# Side-chain changes in a minibinder against the ring nuclease Csm6

Target, the CRISPR-associated ring nuclease Csm6 from Pseudomonadota: MDIKQKILVAVTGMSPQIVTETLYALHTQHQWLPEEIHVLTTQTGAENIIGSLLGENGFFRRLCAEYALPAIRFDTDCIHVIQGETGEPLADIRSPGENNLAADQIVRFIYDLCADEQTELHVSIAGGRKSMGFYIGYALSLFGRRQDRLSHVLVEEAFEQNREFFYPPKHSTPLNTERFGMRDAAKAQVMLADIPFVRMREGMPKLALADNWNFSRAVALTQQSLSDFSLVVDCSSMSIICSGSKPIKLDVQHFSLYKTMAEFKQEGLACAVGDKQLLERYWKNYCGFKPGWQSHSKQIQEDINKARKEFDKELFLDEKPKMERIFHESKSRIKKKLESHLNDYARYYEIESRGGNSQKQYQLATPKENIQIVGLKKS

Starting design, a 68-residue minibinder: SRRRRREQQELIAWFIAFLARFAFEAVELAFRVSDGEERDEIYDRAFEETNEHIAAFKALFRQLFGDS

Computed backbone of the complex, before any changes:
């Protein structure tokens, strides 16, 4: 087993207790001890940490001595204060702009730690600014390794808001609690609730980011890229336009399926081939684009509506093999058409699958915010 | 190849930027809400949706570039 440097990262607001509560729970219940503790916080939070934890009689020093912990590096250099635009420490985070700055700094901090393969992180959130906990959890979802953990600390209700409680002492220590009277802090329950997250990095190529990379820069640099992956579904010409390409004309069957998949993607839906909603939407689109169905006669509109009901009923009544053949043939033809016009870039516009054979789901590869459907006719 | 690796990196970078924009929008929505519980729900929902987006993207990426 490779030995990695164990690092506790805490996000605090006004309450420094999260640091000692988390350290206690890690030691006594998880047999896991950090070599370093780092805290991300505001200027006010930093003052509270220094004042209550780091002095000679501070609660961090007392916890370490009382429980005979090995040396843990936690000094003022380990307290990271979120900085404003010009480098000034922020007392609080009060605006979307200040939140963006906090996000950039929190995410970069976690990225740098996760880029060092010789580290193992335990990230603890509790109390304080919910947005900071959100961003640090986000950073772990993006950059966290298999060994990295996210938790929040749970403290028994009697002690949860007690300003004198920082961790359960070894020896009986009665504290006056506001709502529960005198309670022995040595018997207080403190534990960690694991926060599950999906690890993007697991099973993916290692991402190399620029030295000055952050969330705000990533968004700014990809605004041009969003226009490069744009998809316009032009109903007036039964064509699609992929990042400003010449229009790619599709026949009515293929265009109807493609438009159906574009509509589902905009709605945040994937579909199985047997889904009734797929069948209904496909038929609606197909009838709307079939040549001659744009006739002005009421009789033709009634024939279209009847055909829709009969087709829908027929497929609803067990014509799955026919629908599967139509779907897969159309998908294959669309794929070939895209490849002939776009080569390697075709994959950003294709209908793709996820899941196993019995549970395959399909959707356009194009992100929903990049899809524009235009040229719709009055119904 | 070098071109394929570049395309993989570009798609990953694009997806991370999408998620960053999604995160910023969630925080902006939370700032317009005065009730603390409603605000916390916005953050919790955004985090869960992010996990769903990541799982979907990984499946998409594997489909586009997987050699399995």
């Amino acid at each position: 087993m490779d030995i990695k440097q164990k690092i506790l990262v805490a996000v605090t607001g006004m309450s420094p207790q999260i640091v000692t509560e988390t350290l206690y729970a890690l030691h006594t219940q998880h047999q896991w001890l950090p070599e370093e503790i780092h805290v991300l916080t505001t200027q006010t939070g930093a003052e509270n940490i220094i004042g209550s934890l780091l002095g000679e009689n501070g609660f961090f020093r007392r916890l370490c001595a009382e429980y005979a912990l090995p040396a843990i590096r936690f000094d003022t250099d380990c307290i990271h204060v979120i900085q404003g635009e010009t480098g000034e420490p922020l007392a609080d985070i009060r605006s979307p702009g200040e939140n963006n700055l906090a996000a950039d700094q929190i995410v970069r901090f976690i990225y740098d730690l996760c880029a060092d393969e010789q580290t193992e992180l335990h990230v603890s959130i509790a109390g304080g600014r919910k947005s900071m906990g959100f961003y640090i959890g986000y950073a772990l979802s993006l950059f966290g390794r298999r060994q990295d953990r996210l938790s929040h600390v749970l403290v028994e209700e009697a002690f949860e808001q007690n300003r004198e409680f920082f961790y359960p002492p070894k020896h009986s220590t009665p504290l006056n609690t506001e709502r529960f009277g005198m309670r022995d802090a040595a018997k207080a329950q403190v534990m960690l609730a694991d926060i599950p997250f999906v690890r993007m990095r697991e099973g993916m190529p290692k991402l190399a980011l620029a030295d000055n990379w952050n969330f705000s820069r990533a968004v700014a640099l990809t605004q041009q890229s969003l226009s490069d992956f744009s998809l316009v579904v032009d109903c007036s010409s039964m064509s699609i336009i992929c990042s400003g390409s010449k229009p790619i004309k599709l026949d009515v069957q293929h265009f109807s399926l493609y438009k159906t998949m574009a509509e589902f993607k905009q709605e945040g839906l994937a579909c199985a081939v047997g889904d009734k909603q797929l069948l209904e939407r496909y038929w609606k689109n197909y009838c709307g684009f079939k040549p001659g169905w744009q006739s002005h006669s009421k009789q033709i509109q009634e024939d279209i509506n009847k055909a829709r009901k009969e087709f829908d009923k027929e497929l609803f009544l067990d014509e799955k093999p026919k629908m599967e053949r139509i779907f897969h043939e159309s998908k294959s033809r669309i794929k070939k058409k895209l490849e002939s016009h776009l080569n390697d870039y075709a994959r950003y516009y294709e209908i793709e699958s996820r899941g196993g054979n019995s549970q395959k789901q399909y959707q356009l590869a194009t992100p929903k915010e990049n899809i524009q459907i235009v040229g719709l006719k009055k119904s | 190849s070098r071109r394929r690796r570049r395309e993989q990196q570009e798609l990953i970078a694009w997806f991370i930027a999408f998620l960053a924009r999604f995160a910023f929008e969630a925080v902006e929505l939370a700032f317009r809400v005065s009730d603390g519980e409603e605000r916390d729900e916005i953050y919790d929902r955004a985090f869960e949706e992010t996990n769903e987006h990541i799982a979907a993207f990984k499946a998409l990426f594997r489909q586009l570039f997987g050699d399995s």

The site is largely hydrophobic. Target helices contribute Phe134, Tyr138, Leu142, Phe215 and Val219, with Lys130 at one edge, and a loop from Ile195 to Leu209 offers both nonpolar side chains and backbone hydrogen-bonding groups. The binder covers this surface with two helices. Below, residues numbered up to 68 are the binder's, and higher numbers are the target's.

All structures and binding effects are computed, and however plausible, none has been measured. Each variant is built on, and compared with, the best design so far, called the current lead.

## Variant 1: Phe24→His

In the binder's first helix, Phe24 lies against target residues Asn100, Phe215, Ser216 and Val219. With histidine, predicted binding is stronger, and this variant becomes the current lead.

His24 keeps the Phe215 and Val219 contacts and hydrogen-bonds to Asn100. A polar ring probably suits this mixed environment, although the binder also shifts, and new contacts elsewhere, including a hydrogen bond from Gln9 to the Ala208 backbone, may contribute.

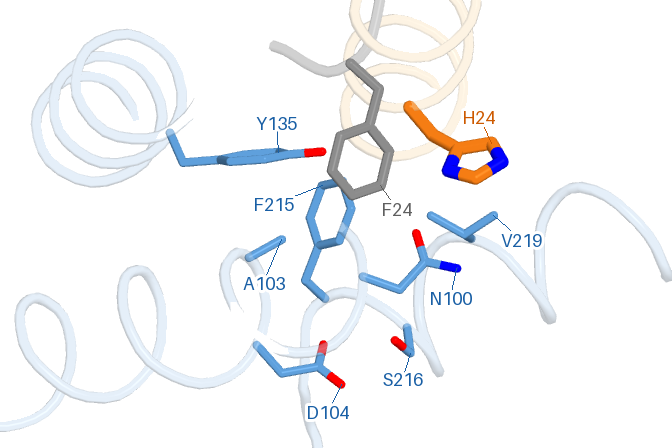
Phe24→His near target Asn100, Phe215 and Val219, with the old side chain in gray, the new one in orange and target residues in blue. Each close-up shows one of several predicted models, with close polar atoms joined by dashes; the text counts only contacts that most of the models share.

## Variant 2: Arg21→Leu + Ala23→Val

Arg21 rests on target Thr222 and hydrogen-bonds to Gln223, while Ala23 sits among Phe134, Tyr138 and Phe215. The pair is predicted to be helpful and is carried forward.

Leu21 touches both Thr222 and Gln223, without the hydrogen bond, and Val23 additionally reaches Tyr135. Fuller packing of the aromatic cluster is a plausible explanation, but the two contributions cannot be separated.

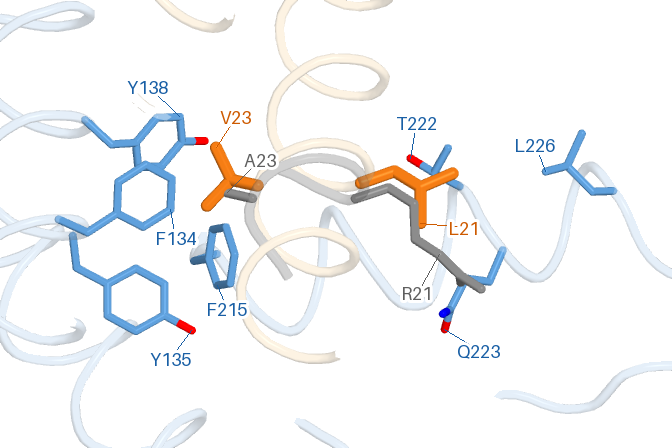
Arg21→Leu + Ala23→Val with target Phe134, Tyr135, Tyr138, Phe215, Thr222 and Gln223.

## Variant 3: Phe15→Ile

Phe15 contacts Met200 in the target loop. Isoleucine here is computed to be strongly unfavorable, so phenylalanine stays.

Ile15 still touches Met200, but the Gln9–Ala208 and Asn51–Ser141 hydrogen bonds disappear, as does the contact of Leu19 with Tyr138. The local contacts do not explain so large an effect; the ring may help position the surrounding helices.

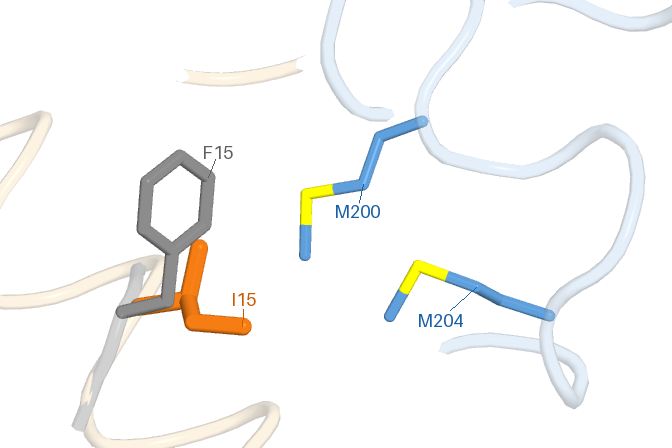
Phe15→Ile beside target Met200 and Met204.

## Variant 4: Ala13→Asn + Phe47→Trp

Ala13 has no consistent target partner, whereas Phe47, in the second helix, meets Phe134, Gly137 and Phe197. Together the changes are expected to reduce affinity, and neither is kept.

Asn13 only grazes Ala208. Trp47 extends to Leu150 and Ile195, yet Gln9 loses its hydrogen bonds to the target backbone and Asn51 its bond to Ser141. Either new side chain might disturb the fit enough to outweigh the added packing.

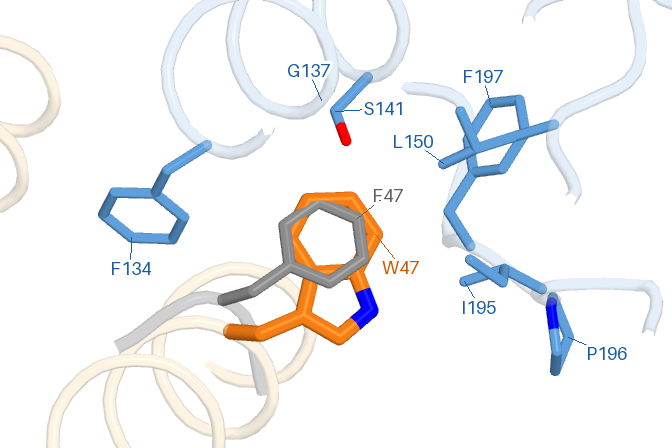
Phe47→Trp among target Phe134, Gly137, Leu150, Ile195 and Phe197.

## Variant 5: Glu28→Met

Glu28 makes only glancing contact with target Pro96. Predicted binding is weaker with methionine, and the current lead stands.

Met28 does settle against Pro96, so the contacts give no clear reason. Perhaps this peripheral position is too exposed to reward replacing a charge with a nonpolar chain.

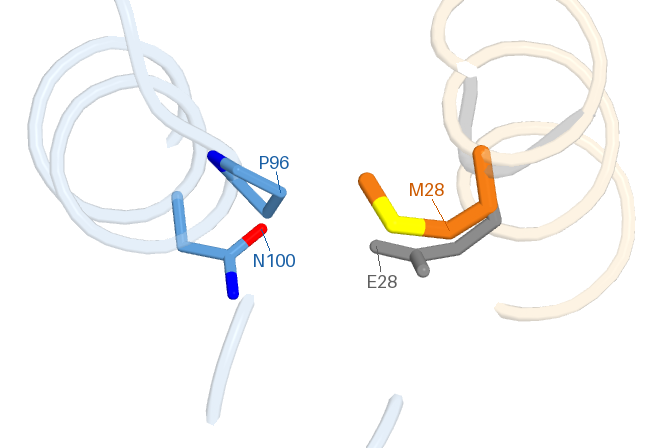
Glu28→Met near target Pro96 and Asn100.

## Variant 6: Phe18→Arg + Phe31→Met

Phe18 has no lasting contact with the target, and Phe31 lies along Arg94, Ser95 and Pro96. This combination is expected to enhance affinity and becomes the current lead.

Arg18 reaches target Leu226. Met31 keeps Ser95 and Pro96 but leaves Arg94, and binder Ala26 now meets Phe134. Arginine can pack through its aliphatic stem while its charge stays in water, and flexible methionine may fit the rim more easily than a ring. Either could account for the gain.

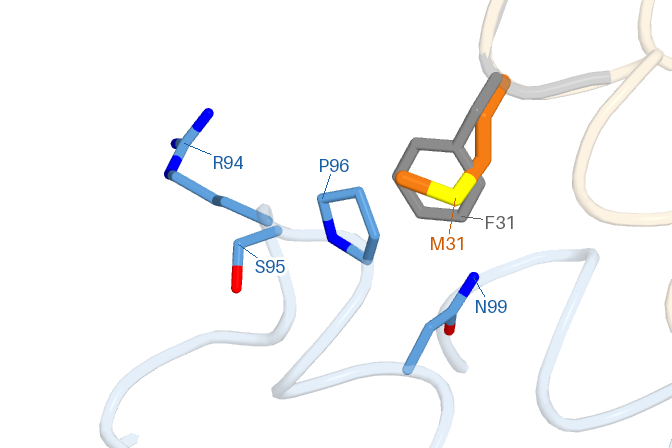
Phe31→Met beside target Arg94, Ser95, Pro96 and Asn99.

## Variant 7: Ile16→Leu + Asn51→Gln

Ile16 nestles against target Leu142, Leu207 and Trp213. Asn51 touches Phe197 and Val198 and hydrogen-bonds to the Val198 backbone. The pair is predicted to be harmless but brings no gain, and is not adopted.

Leu16 loses Trp213, while Gln51 keeps the backbone bond and adds one to Ser141. Phe47 also parts from Leu150 and Phe197. These gains and losses may simply cancel.

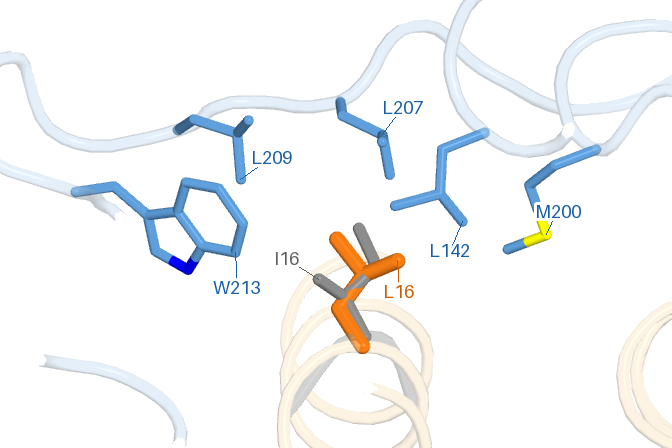
Ile16→Leu near target Leu142, Leu207 and Trp213.

## Variant 8: Ile12→Phe + Phe57→Tyr

Both residues face the target loop, Ile12 at Met204, Pro205 and Leu207, and Phe57 at Met200 and Met204. Predicted binding is essentially unchanged, so the current lead remains.

Phe12 instead meets Met200, Leu207 and Leu209, Tyr57 retains only Met200, and Gln9 loses its bond to the Lys206 backbone. The loop appears to accept another arrangement of hydrophobic contacts without benefiting from it.

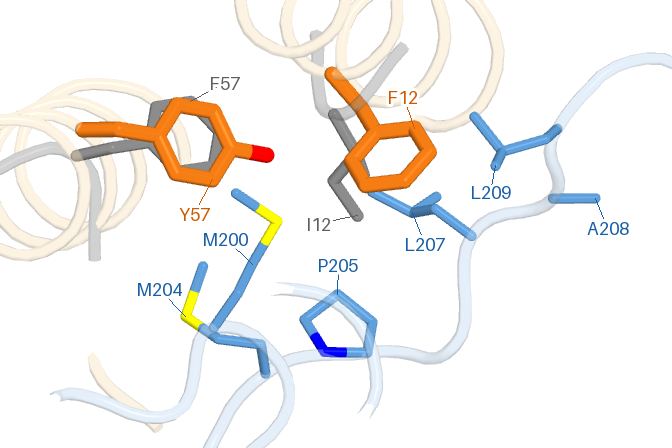
Ile12→Phe + Phe57→Tyr against target Met200, Met204, Pro205, Leu207 and Leu209.

## Variant 9: Asn51→Arg + Ile54→Thr

Asn51 holds the backbone of target Val198, and Ile54 contacts Ser141, Val198 and Met200. These changes are predicted to be harmful and are set aside.

Arg51 lies on Pro196 and Phe197 without the backbone hydrogen bond, and the smaller, more polar Thr54 no longer reaches Ser141. Both could loosen the second helix's hold on the loop.

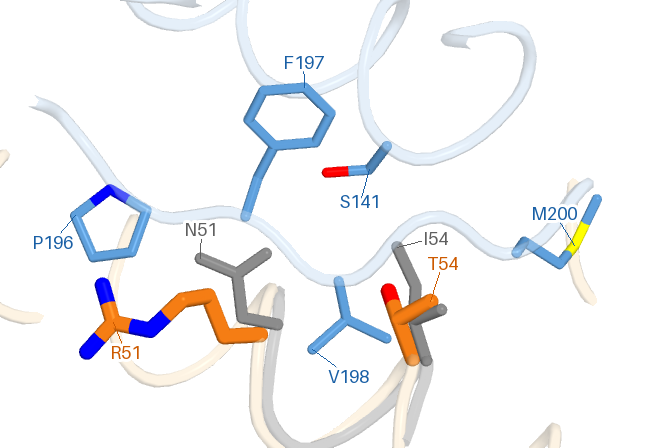
Asn51→Arg + Ile54→Thr with target Ser141, Pro196, Phe197, Val198 and Met200.

## Variant 10: Ile16→Leu + Ile54→Tyr

In the current lead, Ile16 touches target Leu142, Leu207 and Trp213, and Ile54 sits between Ser141, Val198 and Met200. Predicted binding is much weaker for this variant, which is dropped.

Leu16 again loses Trp213. Tyr54 adds Leu142, but Gln9 loses its bonds to the target backbone and Phe47 leaves Leu150. Because Leu16 is tolerated in variant 7, crowding by tyrosine is the likelier cause, though that change is not tested alone.

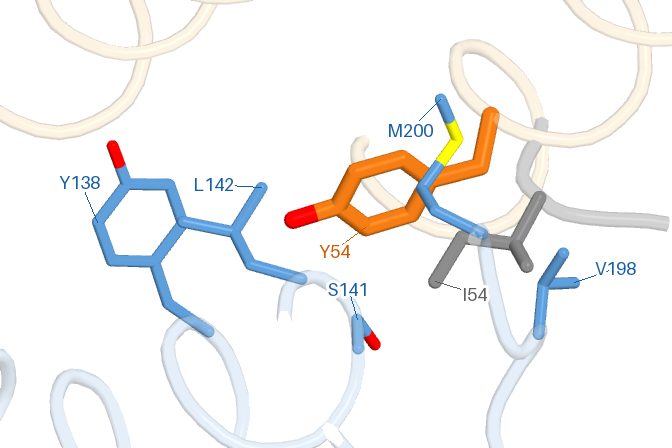
Ile54→Tyr among target Tyr138, Ser141, Leu142, Val198 and Met200.

## Variant 11: Leu21→Arg + His24→Ala

Leu21 contacts target Thr222 and Gln223. His24 rests on Phe215 and Val219, and in the current lead no longer shows its Asn100 hydrogen bond. The double change is computed to be unfavorable and is not retained.

The restored Arg21 touches only Thr222. Ala24 keeps both partners, but a methyl group presumably covers them less fully than a ring. Thinner packing at either position could explain the result.

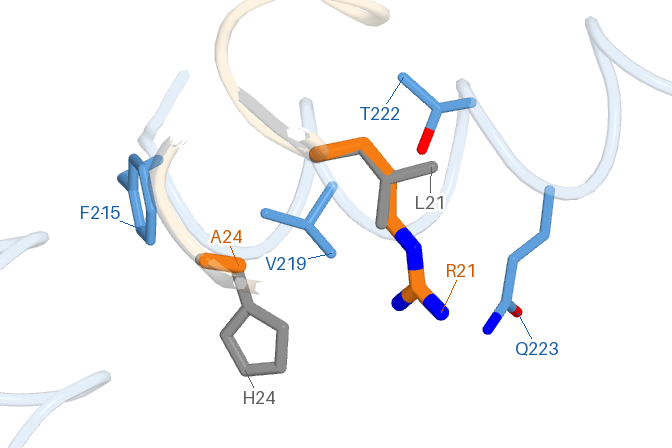
Leu21→Arg + His24→Ala near target Phe215, Val219, Thr222 and Gln223, with the old binder overlaid on the new pose.

## Variant 12: Phe47→Met + Asn51→Gln

Phe47 spans target Phe134, Gly137, Leu150 and Phe197, while Asn51 lies against Phe197 and Val198. The variant is expected to reduce affinity, leaving the current lead in place.

Met47 reaches only Phe134 and Gly137. Gln51 bonds to Ser141 and the Val198 backbone, just as in the neutral variant 7. This suggests, without proving, that methionine fills the pocket less well than phenylalanine.

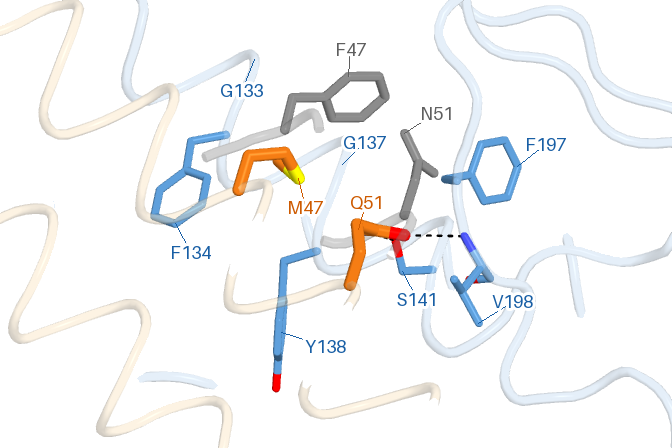
Phe47→Met + Asn51→Gln with target Phe134, Gly137, Ser141, Phe197 and Val198.

## Variant 13: Arg18→Phe + His24→Ala

Arg18 leans on target Leu226, and His24 on Phe215 and Val219. This pair is predicted to be very harmful and is discarded.

Phe18 again finds no stable partner, Ala24 keeps its neighbors, and Lys58 stops touching Met200. Both variants containing Ala24 have weaker predicted binding, but each also reverses an earlier change. The larger drop here hints that Arg18 matters, without isolating it.

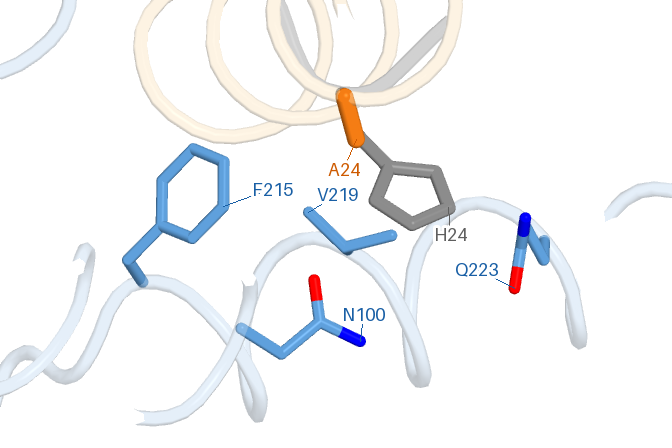
His24→Ala near target Asn100, Phe215, Val219 and Gln223.

## Variant 14: Ala17→Val

Ala17 hydrogen-bonds through its backbone to target Thr222. Valine is computed to be unfavorable, so alanine is kept.

Val17 preserves that bond and adds contact with Ala218, and Arg18 gains Tyr345. However, the Ile16–Trp213, Ala26–Phe134 and Phe47–Leu150 contacts are lost. A branched side chain may wedge the binder slightly away where it approaches the target closely.

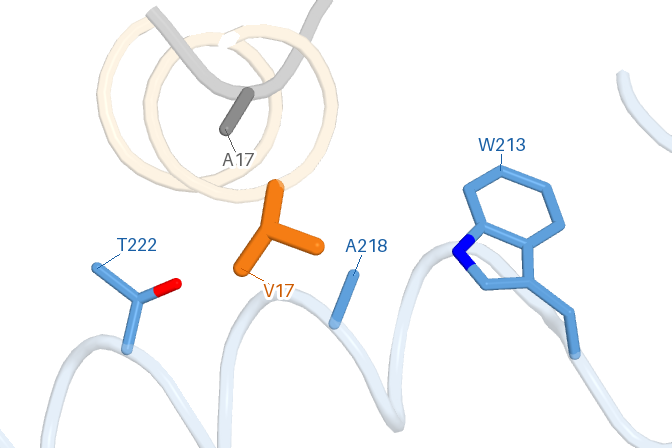
Ala17→Val beside target Trp213, Ala218 and Thr222.

## The final design

The best design overall is variant 6, which carries Phe18→Arg + Arg21→Leu + Ala23→Val + Phe24→His + Phe31→Met. Its predicted binding is much stronger than that of the starting design, and its interface is modelled with confidence.

Final sequence: SRRRRREQQELIAWFIARLALFVHEAVELAMRVSDGEERDEIYDRAFEETNEHIAAFKALFRQLFGDS

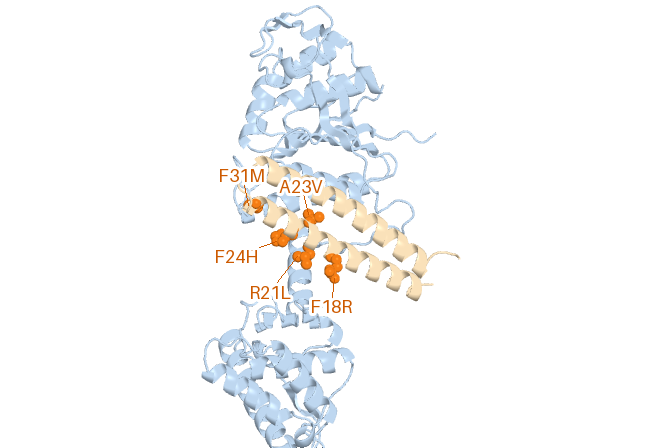
The final complex, with the target in pale blue, the binder in pale orange and side chains that differ from the start as orange spheres.

## What the predictions favor

The predictions favor a closely fitted hydrophobic center. In the first helix, Val23 meets the target's Phe134, Tyr135, Tyr138 and Phe215, Ile16 meets Leu142, Leu207 and Trp213, and position 15 prefers phenylalanine to isoleucine beside Met200. In the second, the favored residues are phenylalanine at 47, between Phe134 and Phe197, and a medium-sized aliphatic residue, isoleucine, at 54. Positions 12 and 57 cover the target loop and tolerate some variation among hydrophobic and aromatic side chains.

Polar residues fit where they have partners. Gln9, Asn51 and Lys58 hydrogen-bond to the loop's backbone, with an amide apparently suiting position 51, and Asp44 forms a salt bridge with Lys130. Histidine is preferred to phenylalanine at 24. Arg18, Leu21 and Met31 serve along the rim, although their support, like that for Val23, comes from paired changes.

The modelled results argue against isoleucine at 15, valine in place of the small Ala17, and methionine in place of Glu28. Less directly, they discourage tryptophan or methionine at 47, arginine at 51, threonine or tyrosine at 54, and alanine at 24. On this surface, an extra local contact often comes at the expense of contacts elsewhere, so the predictions favor side chains that preserve the fit of both helices.